# Design review: a minibinder for phosphoenolpyruvate–glycerone phosphotransferase

This site on phosphoenolpyruvate–glycerone phosphotransferase, from the Terrabacteria group, posed a problem of mixed chemistry. Flexible methionines, leucines and a valine lay close to charged side chains and exposed backbone, so a binder of 79 residues had to meet oily and polar surfaces together.

Target sequence: MVGIVIVSHSQKLAEGVKELAEMMANNVHIEAAGGLDEGLLGTSYERVKVAIEDVCGTDGAVVLMDMGSAVMTAELAVEECRDEAVRLVDCPIAEGAVLAALAAASGAGLDEVVRRAESSRHMEKIVRP

Starting binder sequence: QRNIVDVFREFLESIRGTDDPEERRIYEEAEAVFNANADPFLRAKADGDDEAYSRLEWKLANGFLSYALRLEALRAAQQ

Predicted starting complex, target first:
Amino acid sequence: MVGIVIVSHSQKLAEGVKELAEMMANNVHIEAAGGLDEGLLGTSYERVKVAIEDVCGTDGAVVLMDMGSAVMTAELAVEECRDEAVRLVDCPIAEGAVLAALAAASGAGLDEVVRRAESSRHMEKIVRP
Amino acid sequence: QRNIVDVFREFLESIRGTDDPEERRIYEEAEAVFNANADPFLRAKADGDDEAYSRLEWKLANGFLSYALRLEALRAAQQ
């Protein structure tokens, strides 16, 4: 099953996104890699790398990011995982995580999880009958 | 393989037949969204219509989250 890493400057944001994504499926490996020690805002390369290692199995992992230096930190961590199937996904972090969790839970492979999470860039949130 | 229709159906089943009027209202609204979108989603999946599949998947996921979170908020307010 494809694993999911949520990278953010905020631990609270990463954990909140994880909570929403877990509503889709209880069996998906999702790790929140947000903030620094003691709840400080920032991005920890070590937390991101550990989270990737924790979720990445033979099926690979996707990494979602909020903005700014979180993107750069995630890029560096993924670069060090060249021997593993780890993909950055450029999408709205909460919506993309929800769709990634659905795809992973359905048994989708890495390329398909990436495509479904990326589709969130075009989704309308205002529901019209 | 479990998809958003399965997730949404399980949610509906979890509150089917509730005696709570507010939970009943959530159920009826959620059921309307499910009934409008579940079959189109399954057809899009079977037909390989990726655009419709993604659009309908999101409609169902967004709807499910909306109603599931309303239910959680309602139950938290009741203790």
């Amino acid at each position: 099953m494809v694993g999911i890493v949520i990278v953010s400057h905020s631990q609270k944001l990463a954990e909140g996104v994880k909570e929403l994504a877990e509503m889709m499926a209880n069996n998906v490996h999702i790790e929140a890699a947000g903030g620094l020690d003691e709840g400080l805002l920032g991005t920890s390369y070590e937390r991101v790398k550990v989270a990737i290692e924790d979720v990445c199995g033979t099926d690979g992992a996707v990494v979602l990011m909020d903005m700014g230096s979180a993107v750069m930190t995630a890029e560096l961590a993924v670069e060090e995982c060249r021997d593993e199937a780890v993909r950055l996904v450029d999408c709205p972090i909460a919506e993309g995580a929800v769709l990634a969790a659905l795809a992973a839970a359905s048994g989708a492979g890495l390329d398909e999880v990436v495509r479904r999470a990326e589709s969130s860039r075009h989704m309308e949130k205002i529901v019209r009958p | 393989q479990r998809n958003i229709v399965d997730v949404f159906r399980e949610f509906l089943e979890s509150i089917r037949g509730t005696d709570d009027p507010e939970e009943r209202r959530i159920y009826e609204e959620a059921e309307a969204v499910f009934n409008a979108n579940a079959d189109p989603f399954l057809r899009a999946k079977a037909d390989g219509d990726d655009e419709a599949y993604s659009r309908l998947e999101w409609k169902l996921a967004n709807g499910f989250l909306s109603y599931a979170l309303r239910l959680e908020a309602l139950r938290a307010a009741q203790q």

All structures and outcomes here were computed by a structure prediction model rather than measured, and real binding may differ.

The starting binder met the target mainly through its third helix. Its Phe64, Leu65 and Leu69 lay on the patch around target Met23 and Met24, its Trp58 rested on Glu95, Leu99 and Met123, and its Tyr53 and Glu57 engaged Arg116. Near the binder's N-terminus, Gln1 touched target Ser106 and Ile4 touched target Leu102. Each mutant was made from, and compared with, the best design up to that point, called the baseline.

## The N-terminal region and the end of helix 3

The Gln1Asn+Glu72Arg mutant was predicted to bind the target more tightly than the baseline. In the binder's opening loop, Asn1 kept the contact with target Ser106 and added a hydrogen bond to its backbone. On helix 3, Arg72 grazed target Met23, whereas Glu72 had made no lasting contact. Either the shorter amide or the charge reversal could have helped, and both were carried forward.

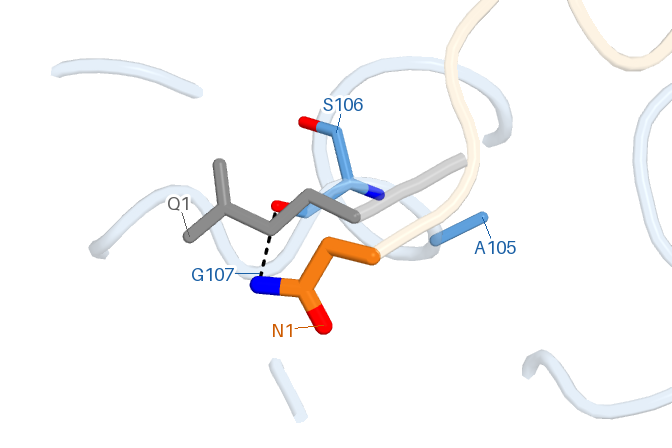
Gln1Asn beside target Ala105, Ser106 and Gly107, with the old side chain in gray, the new one in orange and the target's residues in blue. Each close-up shows one of several predicted models, with close polar atoms joined by dashes; the text goes by what most predictions agree on, which may be fewer bonds.

In our computational screen, Asn1Thr+Arg72Leu was predicted to weaken binding. Thr1 still lay against target Ser106 but made no hydrogen bond to its backbone. Leu72 removed a positive charge and brushed target Met23 as lightly as arginine had. The cost could not be assigned to either substitution, and neither was kept.

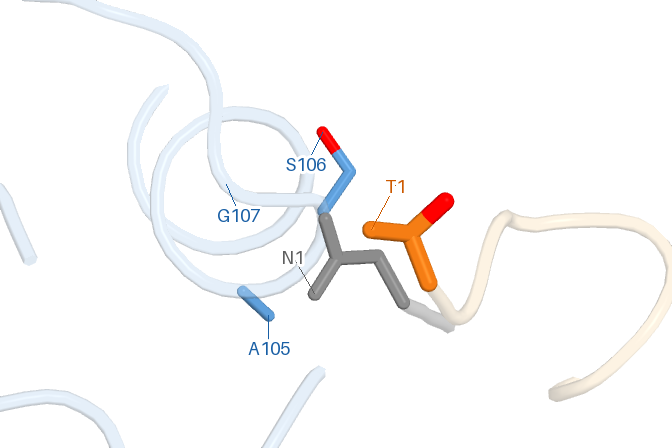
Asn1Thr beside target Ala105, Ser106 and Gly107.

Val7Ser, in helix 1, was classed by the prediction as affinity-lowering. Both side chains only skimmed target Met24, and binder Arg2 gained backbone hydrogen bonds to target Ala105 and Ser106, so the contacts did not explain the decline. A small polar serine may have supported the binder's own fold less well. Valine stayed.

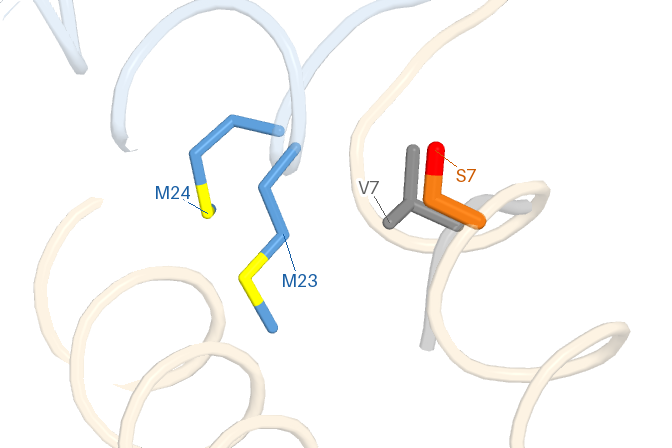
Val7Ser near target Met23 and Met24.

## The middle of helix 3 and the N-terminus

The modelled interaction with the target was essentially unaffected by Glu57Gln. Binder Glu57 had lain across target Leu99 and Leu102 and formed a salt bridge with Arg116, whereas neutral glutamine kept only the Leu102 contact. Binder Trp58 also lost its hydrogen bond to the backbone of target Glu124. However, target Arg116 found a salt bridge with binder Asp50 and a hydrogen bond with binder Ser54, while the backbone of binder Arg2 bonded to that of target Ala105. These gains may have offset the losses. Glu57 was retained.

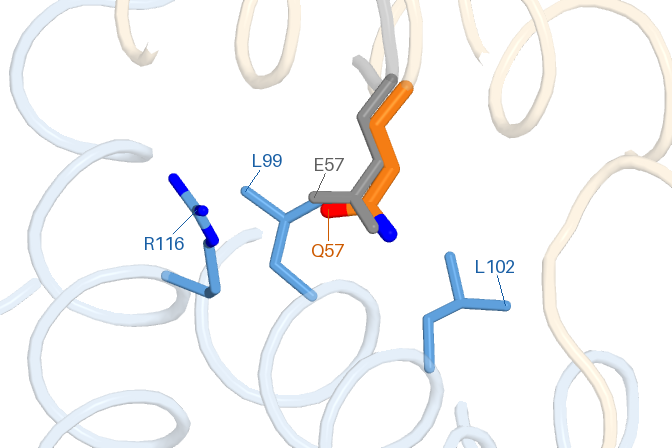
Glu57Gln with target Leu99, Leu102 and Arg116.

The Asn1Tyr mutant was expected to bind about as tightly as the baseline. Tyrosine gave up the hydrogen bond to target Ser106 but spread over target Met1, Ser106 and Gly107, and binder Arg2 gained a backbone hydrogen bond to target Ala105. Broader contact at the tip of the chain brought no clear advantage, so Asn1 remained.

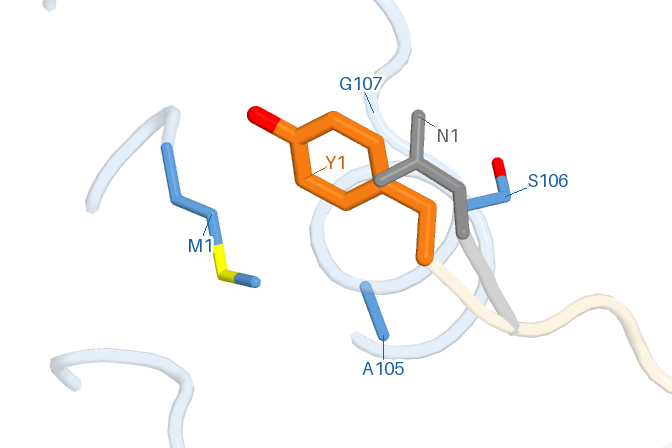
Asn1Tyr with target Met1, Ala105, Ser106 and Gly107.

## The aromatic side chains of helix 3

Ile4Leu+Trp58Ile was predicted to weaken binding greatly. Ile4, in helix 1, had rested on target Leu102. Trp58 had covered target Glu95, Leu99 and Met123 and hydrogen-bonded to the backbone of Glu124. The mutant could not be placed reliably on the target, leaving its contacts unknown. Isoleucine has neither the broad ring nor the NH donor of tryptophan, which made position 58 the likelier cause, although its effect was not isolated. Both substitutions were dropped.

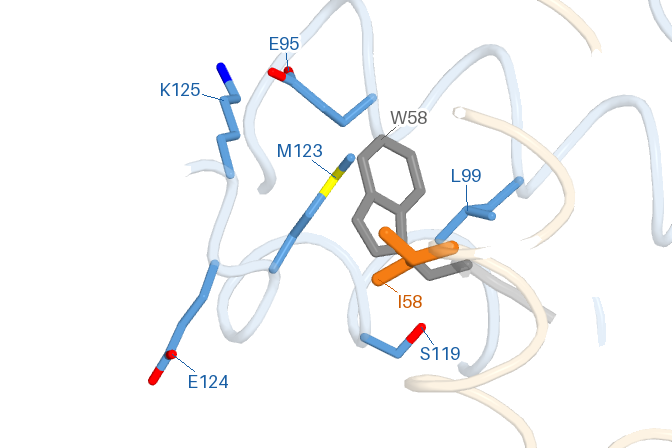
Trp58Ile among target Glu95, Leu99, Ser119, Met123, Glu124 and Lys125.

Phe64Trp was classed as strongly affinity-lowering in the prediction. Binder Phe64 had sat against target Met24, but with tryptophan no dependable arrangement of the complex emerged. Aromatic rings generally pair well with methionine, so the larger size or different shape of the indole was a plausible obstacle. Phenylalanine was kept.

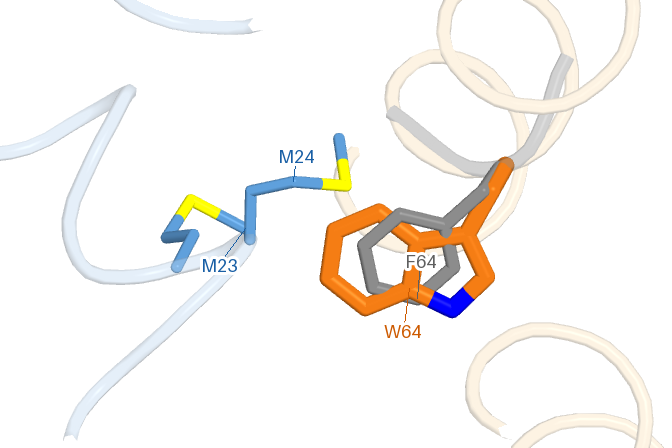
Phe64Trp beside target Met23 and Met24.

## The target's arginine pair

With Ser54Asp, the predicted interaction benefited greatly. Ser54, on binder helix 3, had hydrogen-bonded to target Arg115. Aspartate formed a salt bridge there instead and also fitted against target Ser119. In addition, binder Asp50 gained packing and a salt bridge with Arg115, and binder Arg72 settled onto target Met23. A short, negatively charged side chain appeared to complement the arginine and may have helped seat the whole helix. This mutant became the baseline.

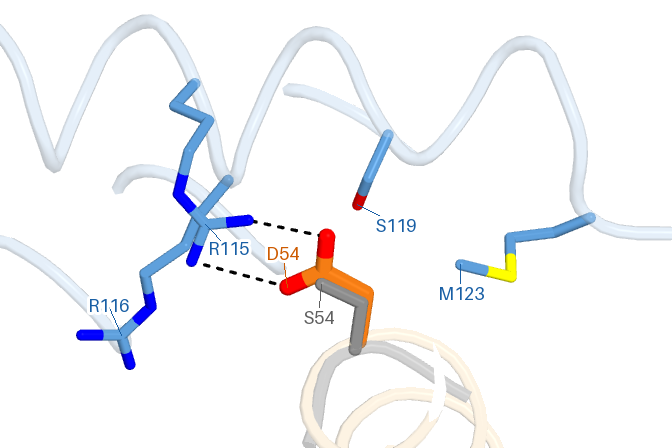
Ser54Asp with target Arg115, Arg116, Ser119 and Met123.

## The methionine patch

The Phe64Arg+Leu65Glu mutant was predicted to bind far less tightly than the baseline. Both original helix 3 residues had contacted target Met23 and Met24, and Leu65 had also reached Val98. The mutant had no trustworthy bound position. Burying charges against nonpolar side chains strips them of water with little in return, which probably explained the result, though the share of each substitution was unknown. The pair was discarded.

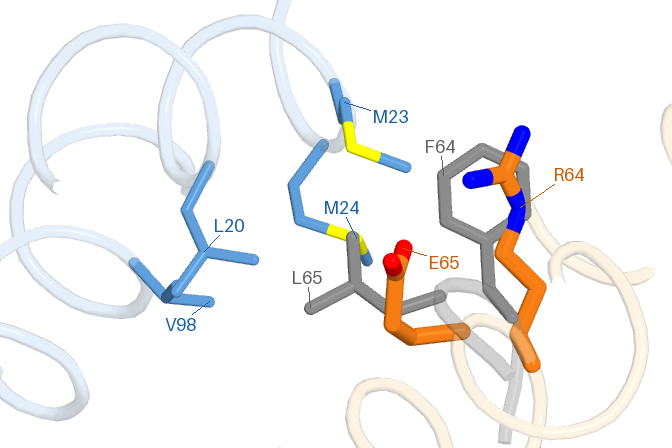
Phe64Arg+Leu65Glu facing target Leu20, Met23, Met24 and Val98.

In the screen, Asp50Ser+Phe64Ile was predicted to weaken binding sharply. Binder Ser50 lost the salt bridge to target Arg115 and scarcely reached that residue. Further along helix 3, Ile64 held target Met24 but not Met23, and binder Leu65 lost contact with target Val98. Charge pairing and nonpolar packing had both eroded, so neither substitution could take the blame alone. The baseline stood.

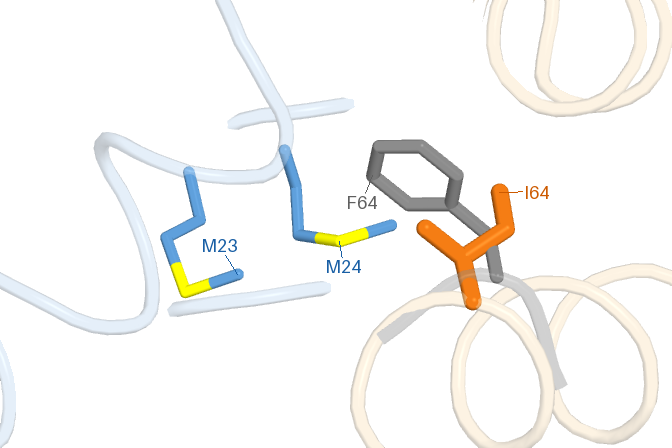
Phe64Ile beside target Met23 and Met24.

Ala61Leu was computed to be strongly affinity-lowering. Ala61, on helix 3, had only brushed target Met24, Val98 and Leu102. Leucine pressed against target Met24, Val98 and Leu99, but binder Leu65 came away from Val98 and binder Arg72 from Met23. The added bulk seemed to act as a wedge, winning contacts for itself at the expense of others along the helix. Alanine was retained.

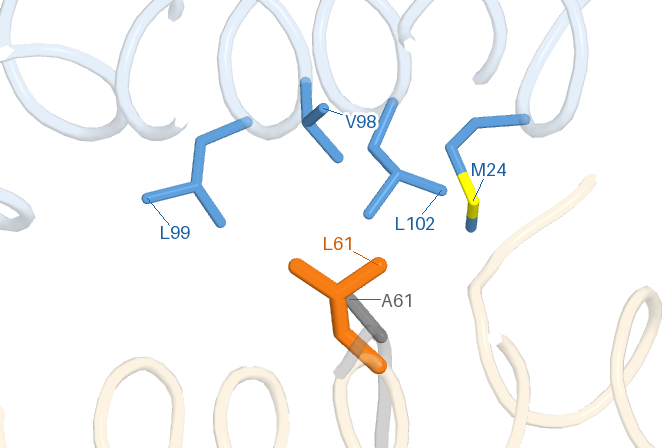
Ala61Leu among target Met24, Val98, Leu99 and Leu102.

## The binder's loops and the rim of the interface

The modelled interaction was largely unaffected by Asn1Gly. In this baseline, Asn1 lay against target Ser106 without its earlier hydrogen bond, and glycine left only a faint contact. Since tyrosine had also been tolerated, the first side chain appeared to matter little. That hinted, without proving it, that position 72 lay behind the outcomes of the double mutants involving both sites. Asn1 stayed.

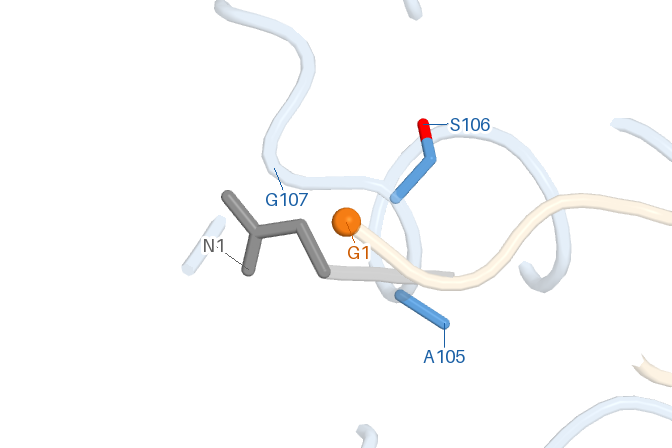
Asn1Gly beside target Ala105, Ser106 and Gly107.

Gly17Asp was predicted to leave binding about the same. Neither residue at this binder loop position made a persistent contact with the target, so the new charge apparently had nothing there to attract or repel. The substitution was not adopted.

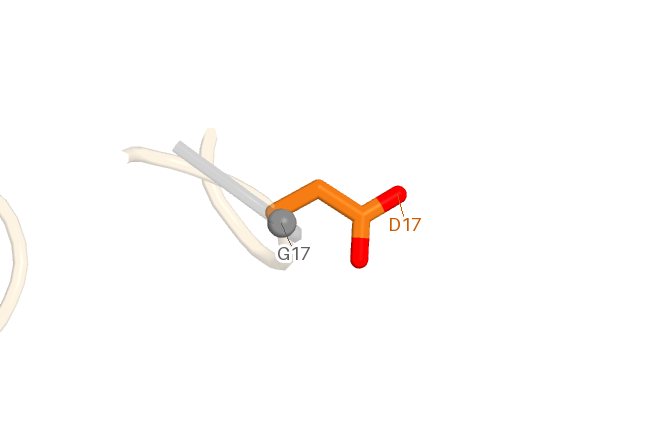
Gly17Asp, with no target residue near enough to be drawn.

Arg55Asp was classed by the prediction as affinity-preserving. Both side chains at this helix 3 position made only glancing contact with target Met123. Although it directly followed Asp54, the new aspartate formed no salt bridge with the target, suggesting that added negative charge helped only where it could reach a partner. Arg55 remained.

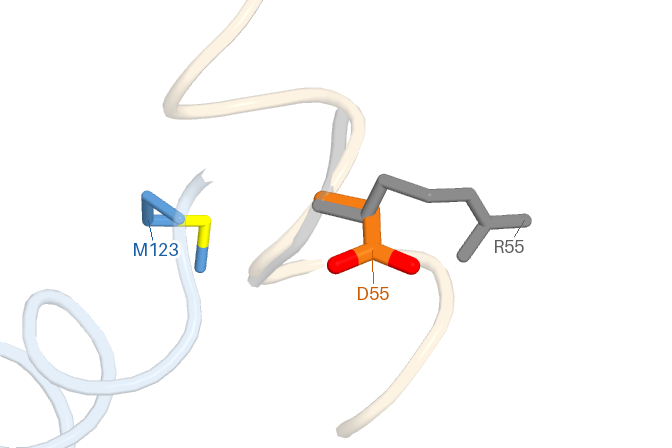
Arg55Asp near target Met123.

## The arginine-facing turns of helix 3 and the helix 1 contact

With Asp54Gln, the predicted interaction suffered badly. Glutamine maintained the contact with target Ser119 but lost the salt bridge to Arg115. Serine and glutamine, both polar but neutral, had each fared much worse than aspartate, which pointed to charge as the useful property at binder position 54. Aspartate was kept.

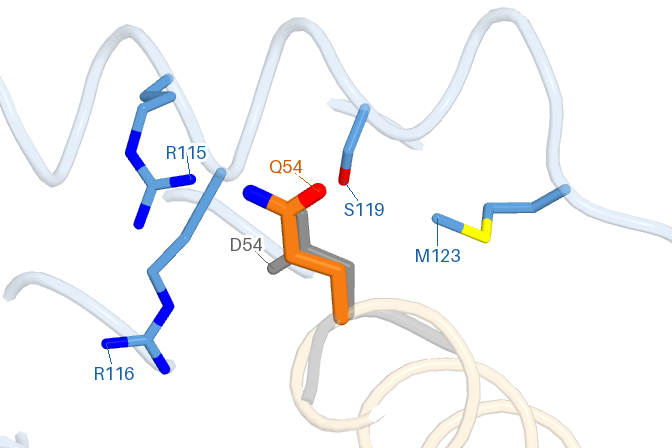
Asp54Gln with target Arg115, Arg116, Ser119 and Met123.

The Ile4Met+Arg55Ala mutant was expected to bind less tightly than the baseline. Binder Met4 lay on target Leu102 as isoleucine had, and Ala55, like arginine, hardly reached target Met123, so the contacts offered no explanation. Position 55 had already tolerated a charge reversal, which cast suspicion on the exchange of branched isoleucine for flexible methionine, but that was not tested alone. Neither substitution was carried forward.

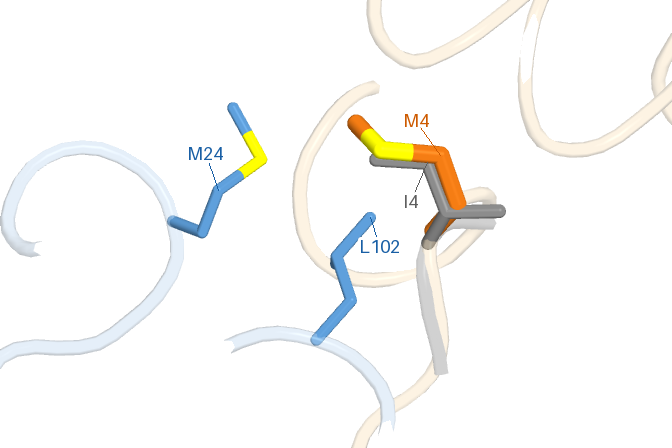
Ile4Met near target Met24 and Leu102.

In our computational screen, Tyr53Phe was predicted to strengthen binding. Tyr53, on helix 3, had both leaned on target Arg116 and hydrogen-bonded to it. Phenylalanine kept the packing without the bond. The hydroxyl may have cost more to withdraw from water than its bond repaid, particularly as binder Glu57 already offered Arg116 a charged partner. This mutant became the baseline.

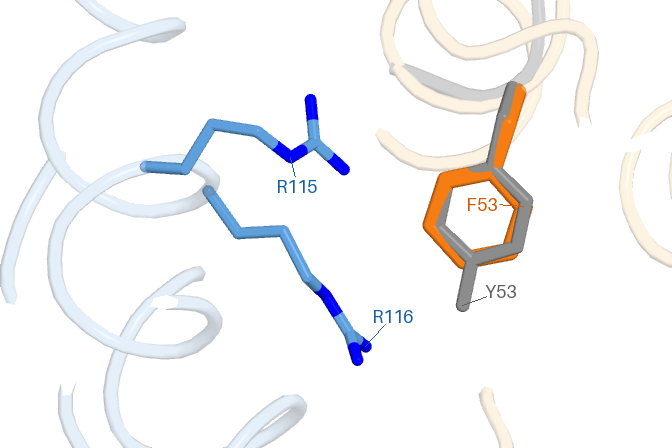
Tyr53Phe beside target Arg115 and Arg116.

## The interface as a whole

The best design overall carried Gln1Asn+Tyr53Phe+Ser54Asp+Glu72Arg. It was predicted to bind far more tightly than the starting binder, and its interface was modelled with confidence.

Final binder sequence: NRNIVDVFREFLESIRGTDDPEERRIYEEAEAVFNANADPFLRAKADGDDEAFDRLEWKLANGFLSYALRLRALRAAQQ

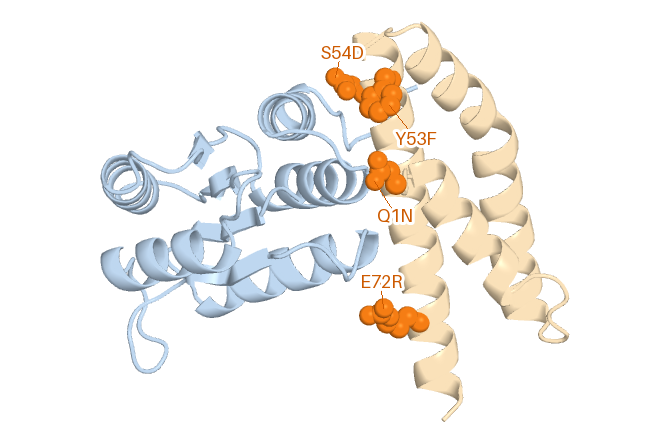
The whole final complex, with the target in pale blue, the binder in pale orange and the side chains that differ from the start as orange spheres.

The predictions favored a binder whose third helix presented acids to the target's arginines and nonpolar side chains to its methionines. The clearest preference was for aspartate at binder position 54, paired with target Arg115 and accompanied by binder Asp50. Against target Arg116, phenylalanine at position 53 was preferred to tyrosine. Binder Glu57 also paired with that arginine, although glutamine was tolerated in an earlier baseline. Positions 1, 17 and 55 accepted the single substitutions tried, and the case for Arg72 rested only on double mutants.

On the nonpolar surface, the predictions favored a close fit: binder Phe64 and Leu65 over the methionine patch, a small Ala61 beside them, the broad Trp58 across target Glu95, Leu99 and Met123, and Ile4 on target Leu102. Of these, only positions 61 and 64 were varied alone, and binder Leu69, on target Met23, was never varied. The changes to avoid were extra bulk at 61 or 64, charges facing the methionines, a neutral residue at 54, serine at 7 and, with less certainty, replacement of Trp58 or Ile4.